Biochemist: Which surface does this nanobody cover on TusD, the sulfurtransferase complex subunit from Buchnera aphidicola?

The target sequence is MKFTIIVSSGIEKQGLISAYLFSYHLLKLKHKLIGVFFYSEGVLNSNSMILKKEKKLDVICKWEFLSNKFHFPLHICSNAGLRKGILSNVDAGILGFQEGNLRNSFQYSGLSEWFALVSKCDRMIHF

The starting design is QVQLQESGGGLVQAGGSLRLSCAASGNVSSIFIMGWYRQAPGKEREFVAAIFRDGGAGYADSVKGRFTISRDNAKNTVYLQMNSLKPEDTAVYYCASNMFNYWGQGTQVTVSS

Structure prediction before any mutation:
């Protein structure tokens, strides 16, 4: 089956952890994950300036490893990101900052672009 | 269990307008996204538009600027306002909840030239 996952849970919330575990399990069962879309409060997880005390408790690093290993994108909603202060390098430059705070493994996506990407999936799960 | 009921389809001249409605019932609290897909004869089902519970909306390129999706959360109903209709918009239009988890029965839209 082909899955897409939407994450609305913010930083270090149970929903974020549950979504990671679900994604790990479905990939282990040989399902396809077409992508993970961070929306609403979920966009805050892509902030490169968040301090993590312990690497093994850093769920976002686990997401990035999984994304790289199984070749699926990590997207954030561009409008939600901008409203919550998550800037790509391009947008940071436009606003007069030297660099953005979007983690390198994440990329912006608009809603229309995302819906087109996942339109052929079999299941959507929301966390 | 979510049930979806479409209405508002019909025959319209090219350049005309139609408004589709989709009423949701059952476990409506589980619905995060409502949207529309369409399928023309002999073609694959394609994405048209979708809207998040908070009002964030997205559109297929082929309908952007002509179609508008909206929702009334109190009525658990989603609307698709279709303007500047073309013969290429002729299809069965399906309401879907949570993108593709639950589907309505479909409503026919026919655009004559």
């Amino acid at each position: 089956m082909k899955f897409t996952i939407i994450v609305s849970s913010g930083i270090e919330k149970q929903g974020l952890i549950s979504a990671y575990l679900f994604s790990y399990h479905l990939l282990k069962l040989k399902h396809k994950l077409i992508g993970v879309f961070f929306y609403s409060e979920g966009v805050l997880n892509s902030n490169s300036m968040i301090l993590k005390k312990e690497k093994k408790l850093d769920v976002i690093c686990k997401w990035e490893f999984l994304s790289n290993k199984f070749h699926f994108p990590l997207h954030i909603c561009s409008n939600a990101g901008l409203r919550k202060g998550i800037l790509s390098n391009v947008d940071a430059g436009i606003l007069g900052f030297q660099e953005g705070n979007l983690r390198n493994s994440f990329q912006y996506s608009g809603l229309s672009e995302w819906f087109a990407l996942v339109s052929k999936c079999d299941r959507m799960i929301h966390f | 269990q979510v049930q979806l009921q479409e209405s508002g389809g019909g025959l319209v001249q090219a350049g005309g307008s139609l408004r589709l409605s989709c009423a949701a019932s059952g476990n409506v609290s589980s619905i995060f996204i409502m949207g529309w897909y369409r399928q023309a004869p002999g073609k694959e089902r394609e994405f048209v538009a979708a809207i998040f519970r908070d009002g964030g909306a997205g559109y297929a390129d082929s309908v952007k600027g002509r179609f508008t999706i909206s929702r009334d959360n109190a009525k658990n109903t989603v609307y698709l306002q279709m303007n500047s209709l073309k013969p290429e918009d002729t299809a069965v239009y399906y309401c879907a909840s949570n993108m593709f988890n639950y589907w309505g029965q479909g409503t026919q839209v026919t655009v004559s030239s």

Structural biologist: A largely hydrophobic patch: target strand residues Ile6, Tyr39, Met124 and His126, a helix bearing Leu111, Ser112 and Phe115, and the loop from Ser119 to Asp122. Numbering runs sequentially along each chain, without an antibody scheme. None of these binders has been made or tested; all structures and outcomes are computed.

Biochemist: How does F52Y compare with the starting design?

Structural biologist: It is predicted to underperform badly. Binder Phe52, in CDR2, lies against target Ile6, Tyr39, Leu111 and Phe115, and with tyrosine no reliable pose emerges. The hydroxyl may be hard to accommodate among such greasy neighbours. The start remains the working design.

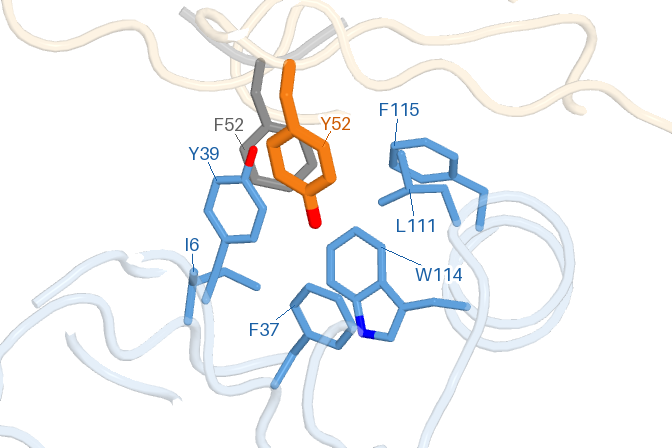
F52Y near target Ile6, Tyr39, Leu111 and Phe115, with the old side chain gray, the new one orange and target residues blue. Dashes in these pictures mark polar contacts in a single prediction; only those that persist from model to model count as bonds in the text.

Biochemist: Would F32Y+N98T outcompete the working design?

Structural biologist: No, it is expected to lose heavily. Binder Phe32 in CDR1 touches target Ile6, Tyr39 and His126, while Asn98 in CDR3 rests on target Met124. The variant's placement is uncertain, and I cannot divide the blame between the edits.

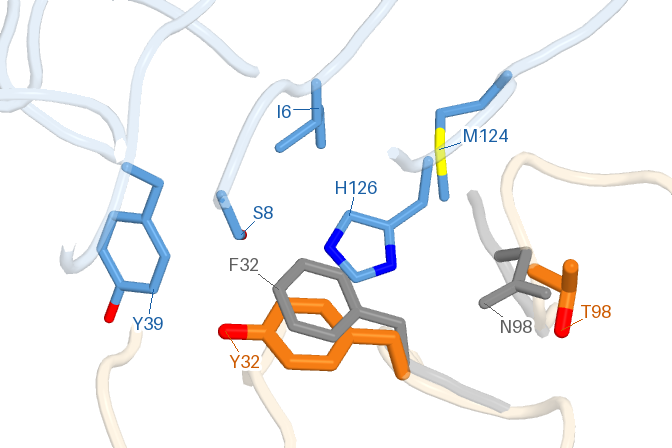
F32Y+N98T overlaid on the earlier pose, near target Ile6, Tyr39, Met124 and His126.

Biochemist: In which direction does Y59D push binding?

Structural biologist: Upward, in the prediction. Binder Tyr59 in CDR2 holds target Ser112 through a backbone hydrogen bond. Aspartate keeps that and adds a second bond to the serine. A carboxylate suits a hydroxyl partner, which may explain the gain, though it need not be the only option here. Y59D enters the working design.

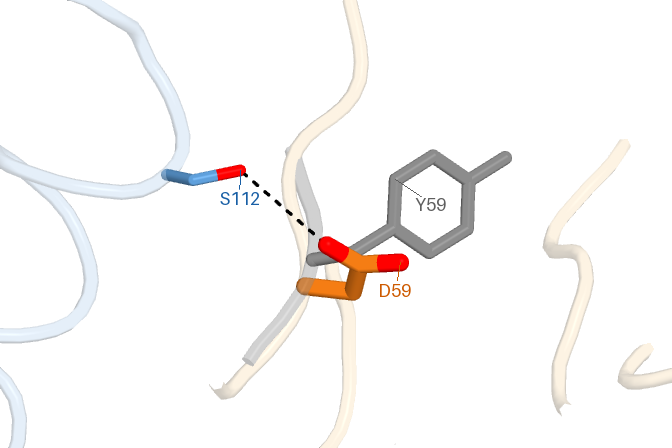
Y59D beside target Ser112.

Biochemist: What would you expect from F52Y now that Asp59 is present?

Structural biologist: Much weaker predicted binding, as before. The phenylalanine's fit against target Ile6, Tyr39, Leu111 and Phe115 again gives way to an unresolved pose. Seeing this in both backgrounds supports the idea that the site dislikes a polar tip on the ring.

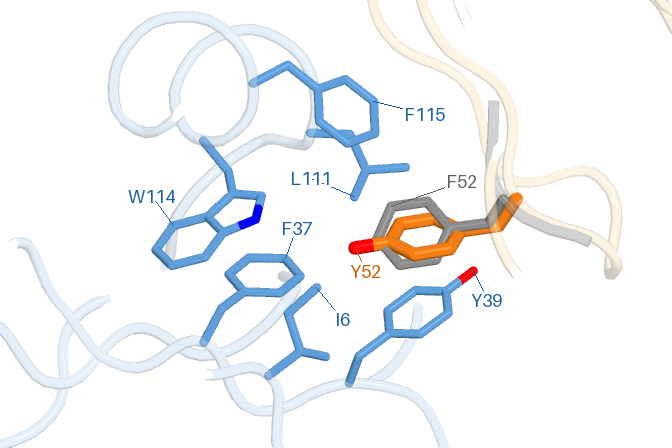
F52Y amid target Ile6, Phe37, Tyr39, Leu111, Trp114 and Phe115.

Biochemist: How does A50V measure up?

Structural biologist: It probably falls far short of the working design. Binder Ala50 in CDR2 meets target Phe115, as does valine. Elsewhere, binder Asp59 loses its extra bond to target Ser112, and contact with target Thr4 passes from binder Phe100 to Met99. I infer that the branched side chain nudges the interface out of register.

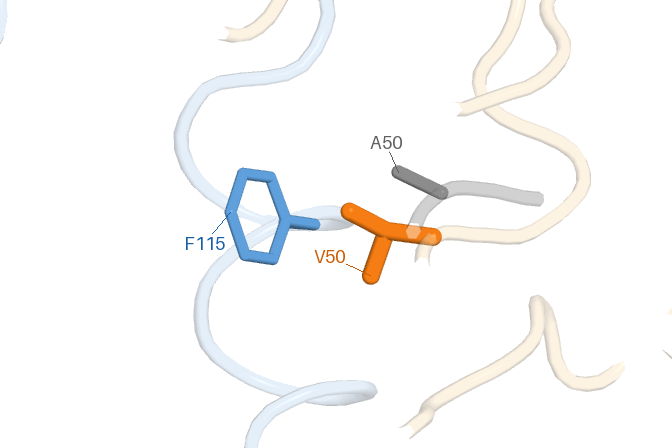
A50V next to target Phe115.

Biochemist: Would G56L beat the working design?

Structural biologist: No, it is modelled to lose by a wide margin. Binder Gly56 in CDR2 only grazes target Tyr39 and Leu111. Leucine packs against both, but binder Asp59 gives up its added bond to target Ser112. The loop may need glycine's small size or backbone freedom more than extra hydrophobic contact.

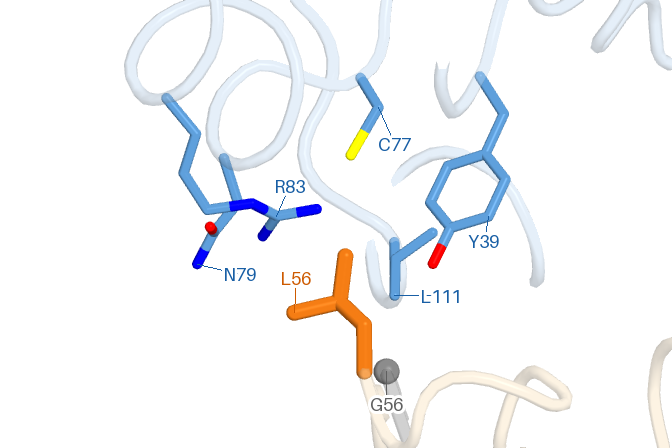
G56L near target Tyr39 and Leu111.

Biochemist: Which way does G58E+F100L move binding?

Structural biologist: Sharply downward, by prediction. Binder Gly58 in CDR2 skims target Leu111, Ser112 and Phe115, and Phe100 in CDR3 spreads over target Thr4, Ser119 and Cys121 through Met124. The variant has no dependable pose. A charge beside that hydrophobic helix face could be costly, but the pair isolates neither edit.

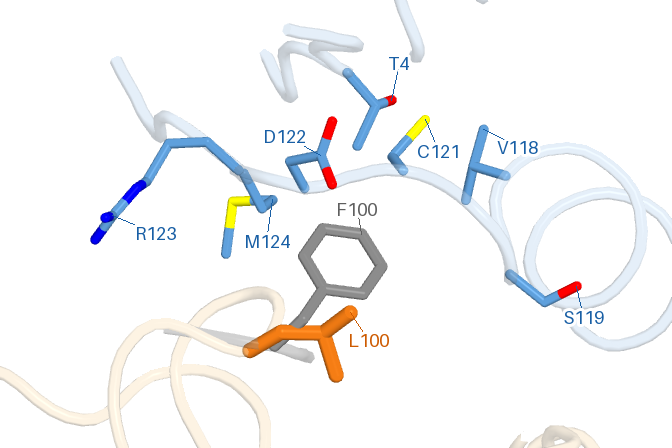
F100L from the paired variant, overlaid on the earlier pose near target Thr4, Ser119 and Cys121 through Met124.

Biochemist: What, if anything, should F32P do to binding strength?

Structural biologist: It is expected to weaken it greatly. Proline removes the binder ring that reaches target Ile6, Tyr39 and His126, and the complex is no longer well defined. Its short reach and constrained backbone could both disturb CDR1.

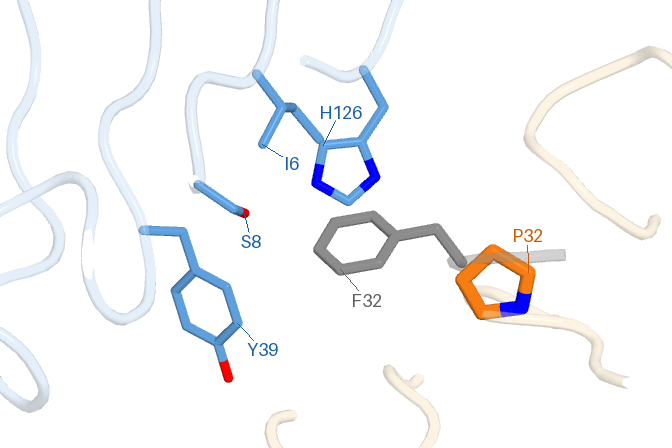
F32P near target Ile6, Ser8, Tyr39 and His126.

Biochemist: Assess N98R against the working design.

Structural biologist: It probably underperforms. Arginine keeps the asparagine's contact with target Met124 and adds a hydrogen bond to the backbone of target Cys121. Binder Ile33 gains target Ile6, and binder Phe52 gains target Phe37. However, binder Phe32 and Phe52 both leave Ile6, and Met99 leaves target Phe115. The new bond apparently does not pay for the rearranged packing.

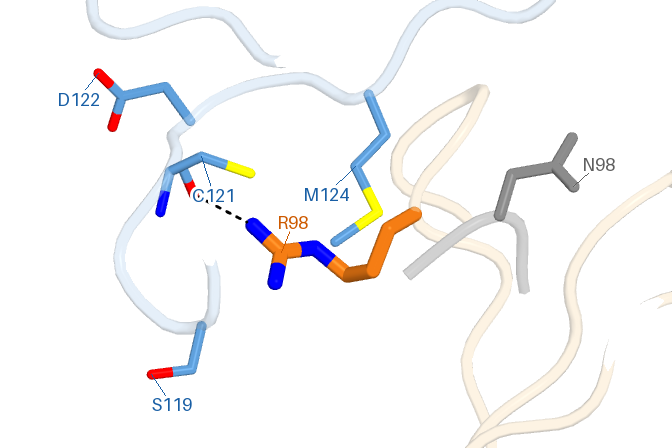
N98R beside target Ser119, Cys121, Asp122 and Met124.

Biochemist: Would D54V win out?

Structural biologist: No, a large loss is predicted. Binder Asp54 in CDR2 both leans on target Tyr39 and hydrogen-bonds to it. Valine's side chain cannot make that bond, and the binder finds no convincing position, suggesting that this polar contact helps anchor the loop.

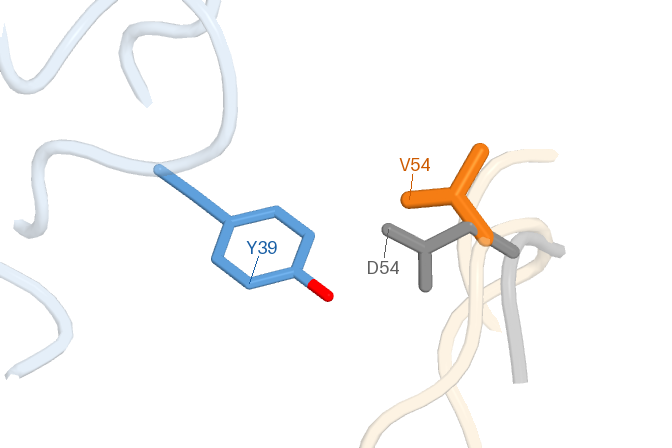
D54V beside target Tyr39.

Biochemist: Where does N101V take binding?

Structural biologist: Downward, as modelled. Binder Asn101 in CDR3 hydrogen-bonds to the backbone of target Met124, whereas valine makes no lasting target contact. Binder Phe32 also slips off target Tyr39, and Phe100 off target Thr4. An exposed strand backbone offers polar groups, which an amide presumably serves better.

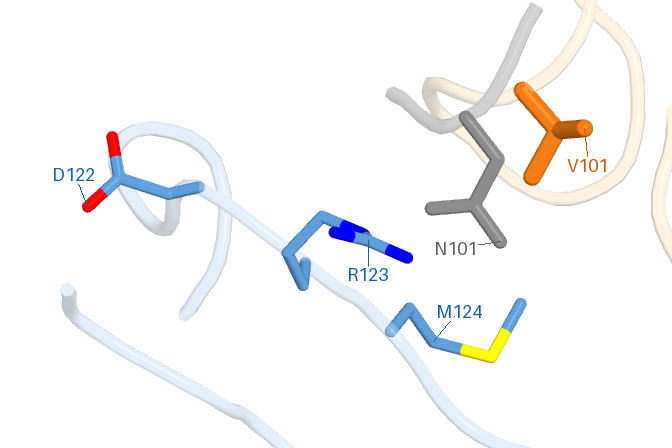
N101V near target Asp122, Arg123 and Met124.

Biochemist: What do you expect from F32Y alone?

Structural biologist: Weaker predicted binding, though less drastically than when paired with N98T in the starting design. Tyrosine keeps target His126 and bonds to the backbone of target Met124, but abandons target Ile6 and Tyr39. Binder Asn98, Met99 and Phe100 lose target Met124, Val118 and Thr4, respectively. Satisfying the hydroxyl may pull the ring away from its hydrophobic seat.

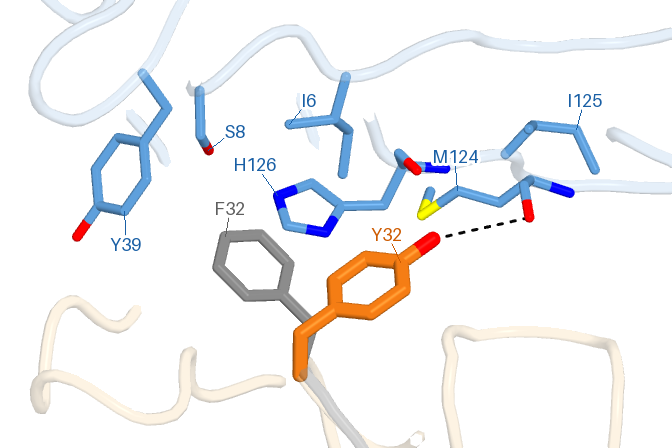
F32Y near target Ile6, Tyr39, Met124 and His126.

Biochemist: How does I33F compare?

Structural biologist: It probably does far worse. Binder Ile33 in CDR1 sits against target Phe115, and with phenylalanine there the docking becomes uncertain. The larger, rigid ring likely crowds a space that isoleucine already fills.

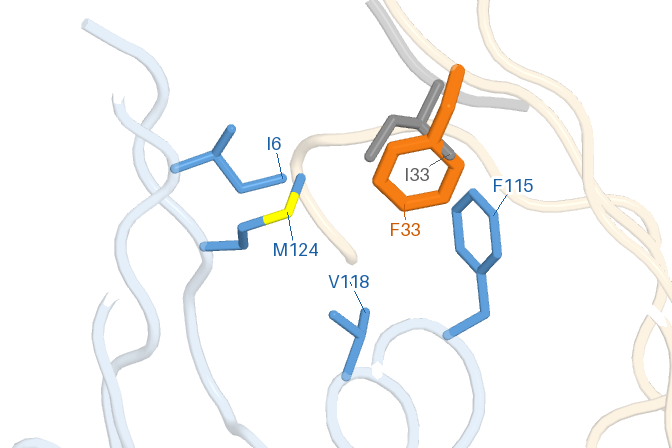
I33F among target Ile6, Phe115, Val118 and Met124.

Biochemist: Would F32H+G56Y outcompete the working design?

Structural biologist: No, it is computed to trail far behind, with no trustworthy pose. Histidine brings polarity to the binder position facing target Ile6, Tyr39 and His126, while tyrosine adds bulk where glycine just brushes target Tyr39 and Leu111. Either could be harmful, judging from earlier edits at these positions.

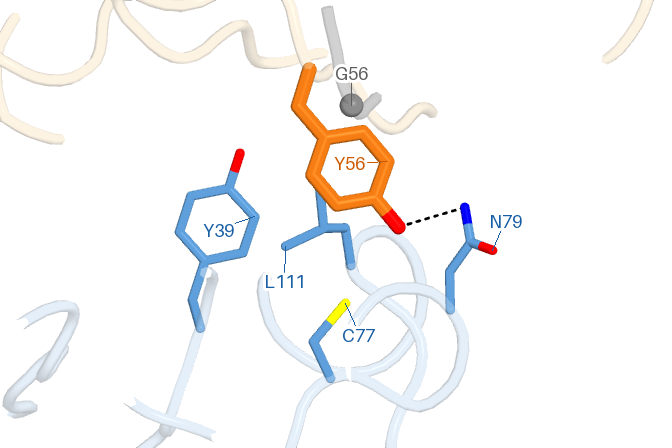
G56Y from the paired variant, near target Tyr39, Cys77, Asn79 and Leu111.

Biochemist: In which direction does F100A push binding?

Structural biologist: Upward, according to the prediction. Of the broad target surface under binder Phe100, alanine retains only Cys121 and Asp122. Yet binder framework Tyr37 now packs against target Ser119 and hydrogen-bonds to its backbone, and binder Phe52 reaches target Phe37. Removing the ring may let the rest of the binder settle more closely. F100A joins Y59D in the working design.

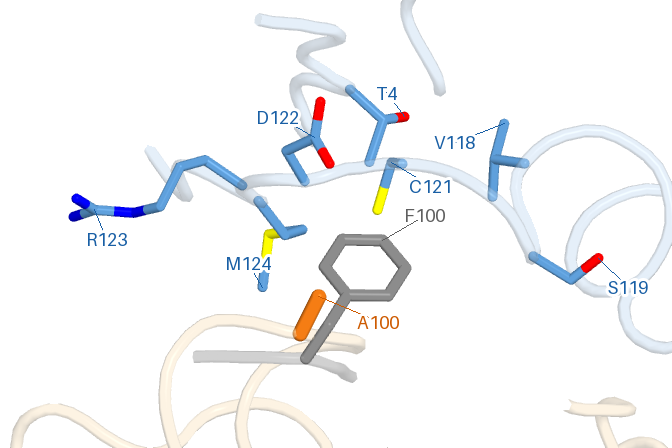
F100A near target Thr4, Ser119 and Cys121 through Met124.

Biochemist: What would you expect F32L+D59F to do?

Structural biologist: Strengthen predicted binding. Binder Leu32 keeps target Ile6 and His126 and trades target Tyr39 for Met124, a plausible fit for a flexible, nonpolar side chain. Binder Phe59 preserves the backbone bond to target Ser112, the only contact Asp59 still makes at this stage, so contacts do not explain any benefit there. Neither edit can take sole credit, and both are carried forward.

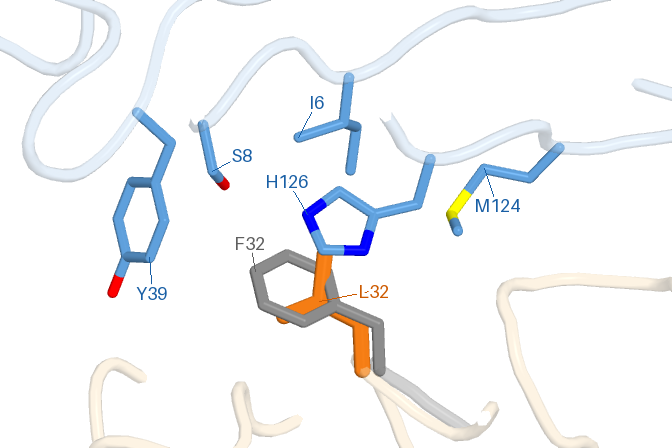
F32L from the paired variant, near target Ile6, Tyr39, Met124 and His126.

Biochemist: Which design is best overall?

Structural biologist: That one, carrying F32L+D59F+F100A, with position 59 having begun as tyrosine. It is predicted to bind far better than the start, through a confidently modelled interface.

Its sequence is QVQLQESGGGLVQAGGSLRLSCAASGNVSSILIMGWYRQAPGKEREFVAAIFRDGGAGFADSVKGRFTISRDNAKNTVYLQMNSLKPEDTAVYYCASNMANYWGQGTQVTVSS

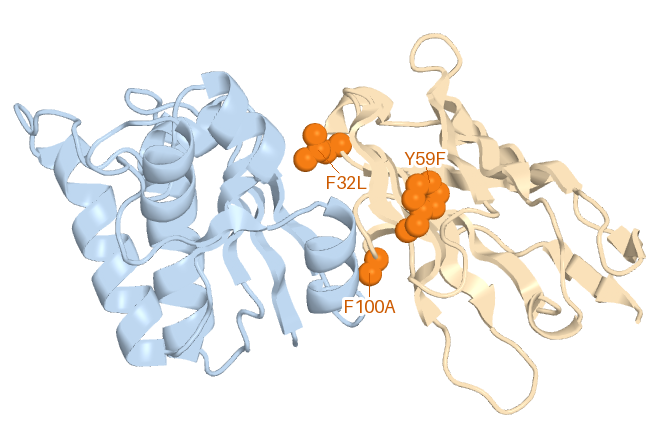
The final complex, with the target pale blue, the binder pale orange and side chains that differ from the start as orange spheres.

Biochemist: So what does this target want from a binder?

Structural biologist: The predictions favor closely fitted nonpolar side chains over target Ile6, Leu111, Phe115 and Met124. On the binder, that means leucine or phenylalanine at 32, isoleucine at 33 and phenylalanine at 52, supported by Phe47 and Met99. They also favor staying small: alanine at 50 and 100, glycine at 56 and, less certainly, at 58.

Around that core, binder Asp54 bonds to target Tyr39, and binder Asn101 and Tyr37 to the backbones of target Met124 and Ser119. Binder Glu44 keeps a salt bridge to target Lys120, though no variant probes it. Position 59 holds target Ser112 through the backbone and accepts quite different side chains.

The predictions disfavor hydroxyls at binder positions 32 and 52, proline at 32, extra bulk at 33, 50 and 56, arginine at 98, and valine in place of the hydrogen-bonding residues at 54 and 101. A new contact seems worth little here if it displaces those around it.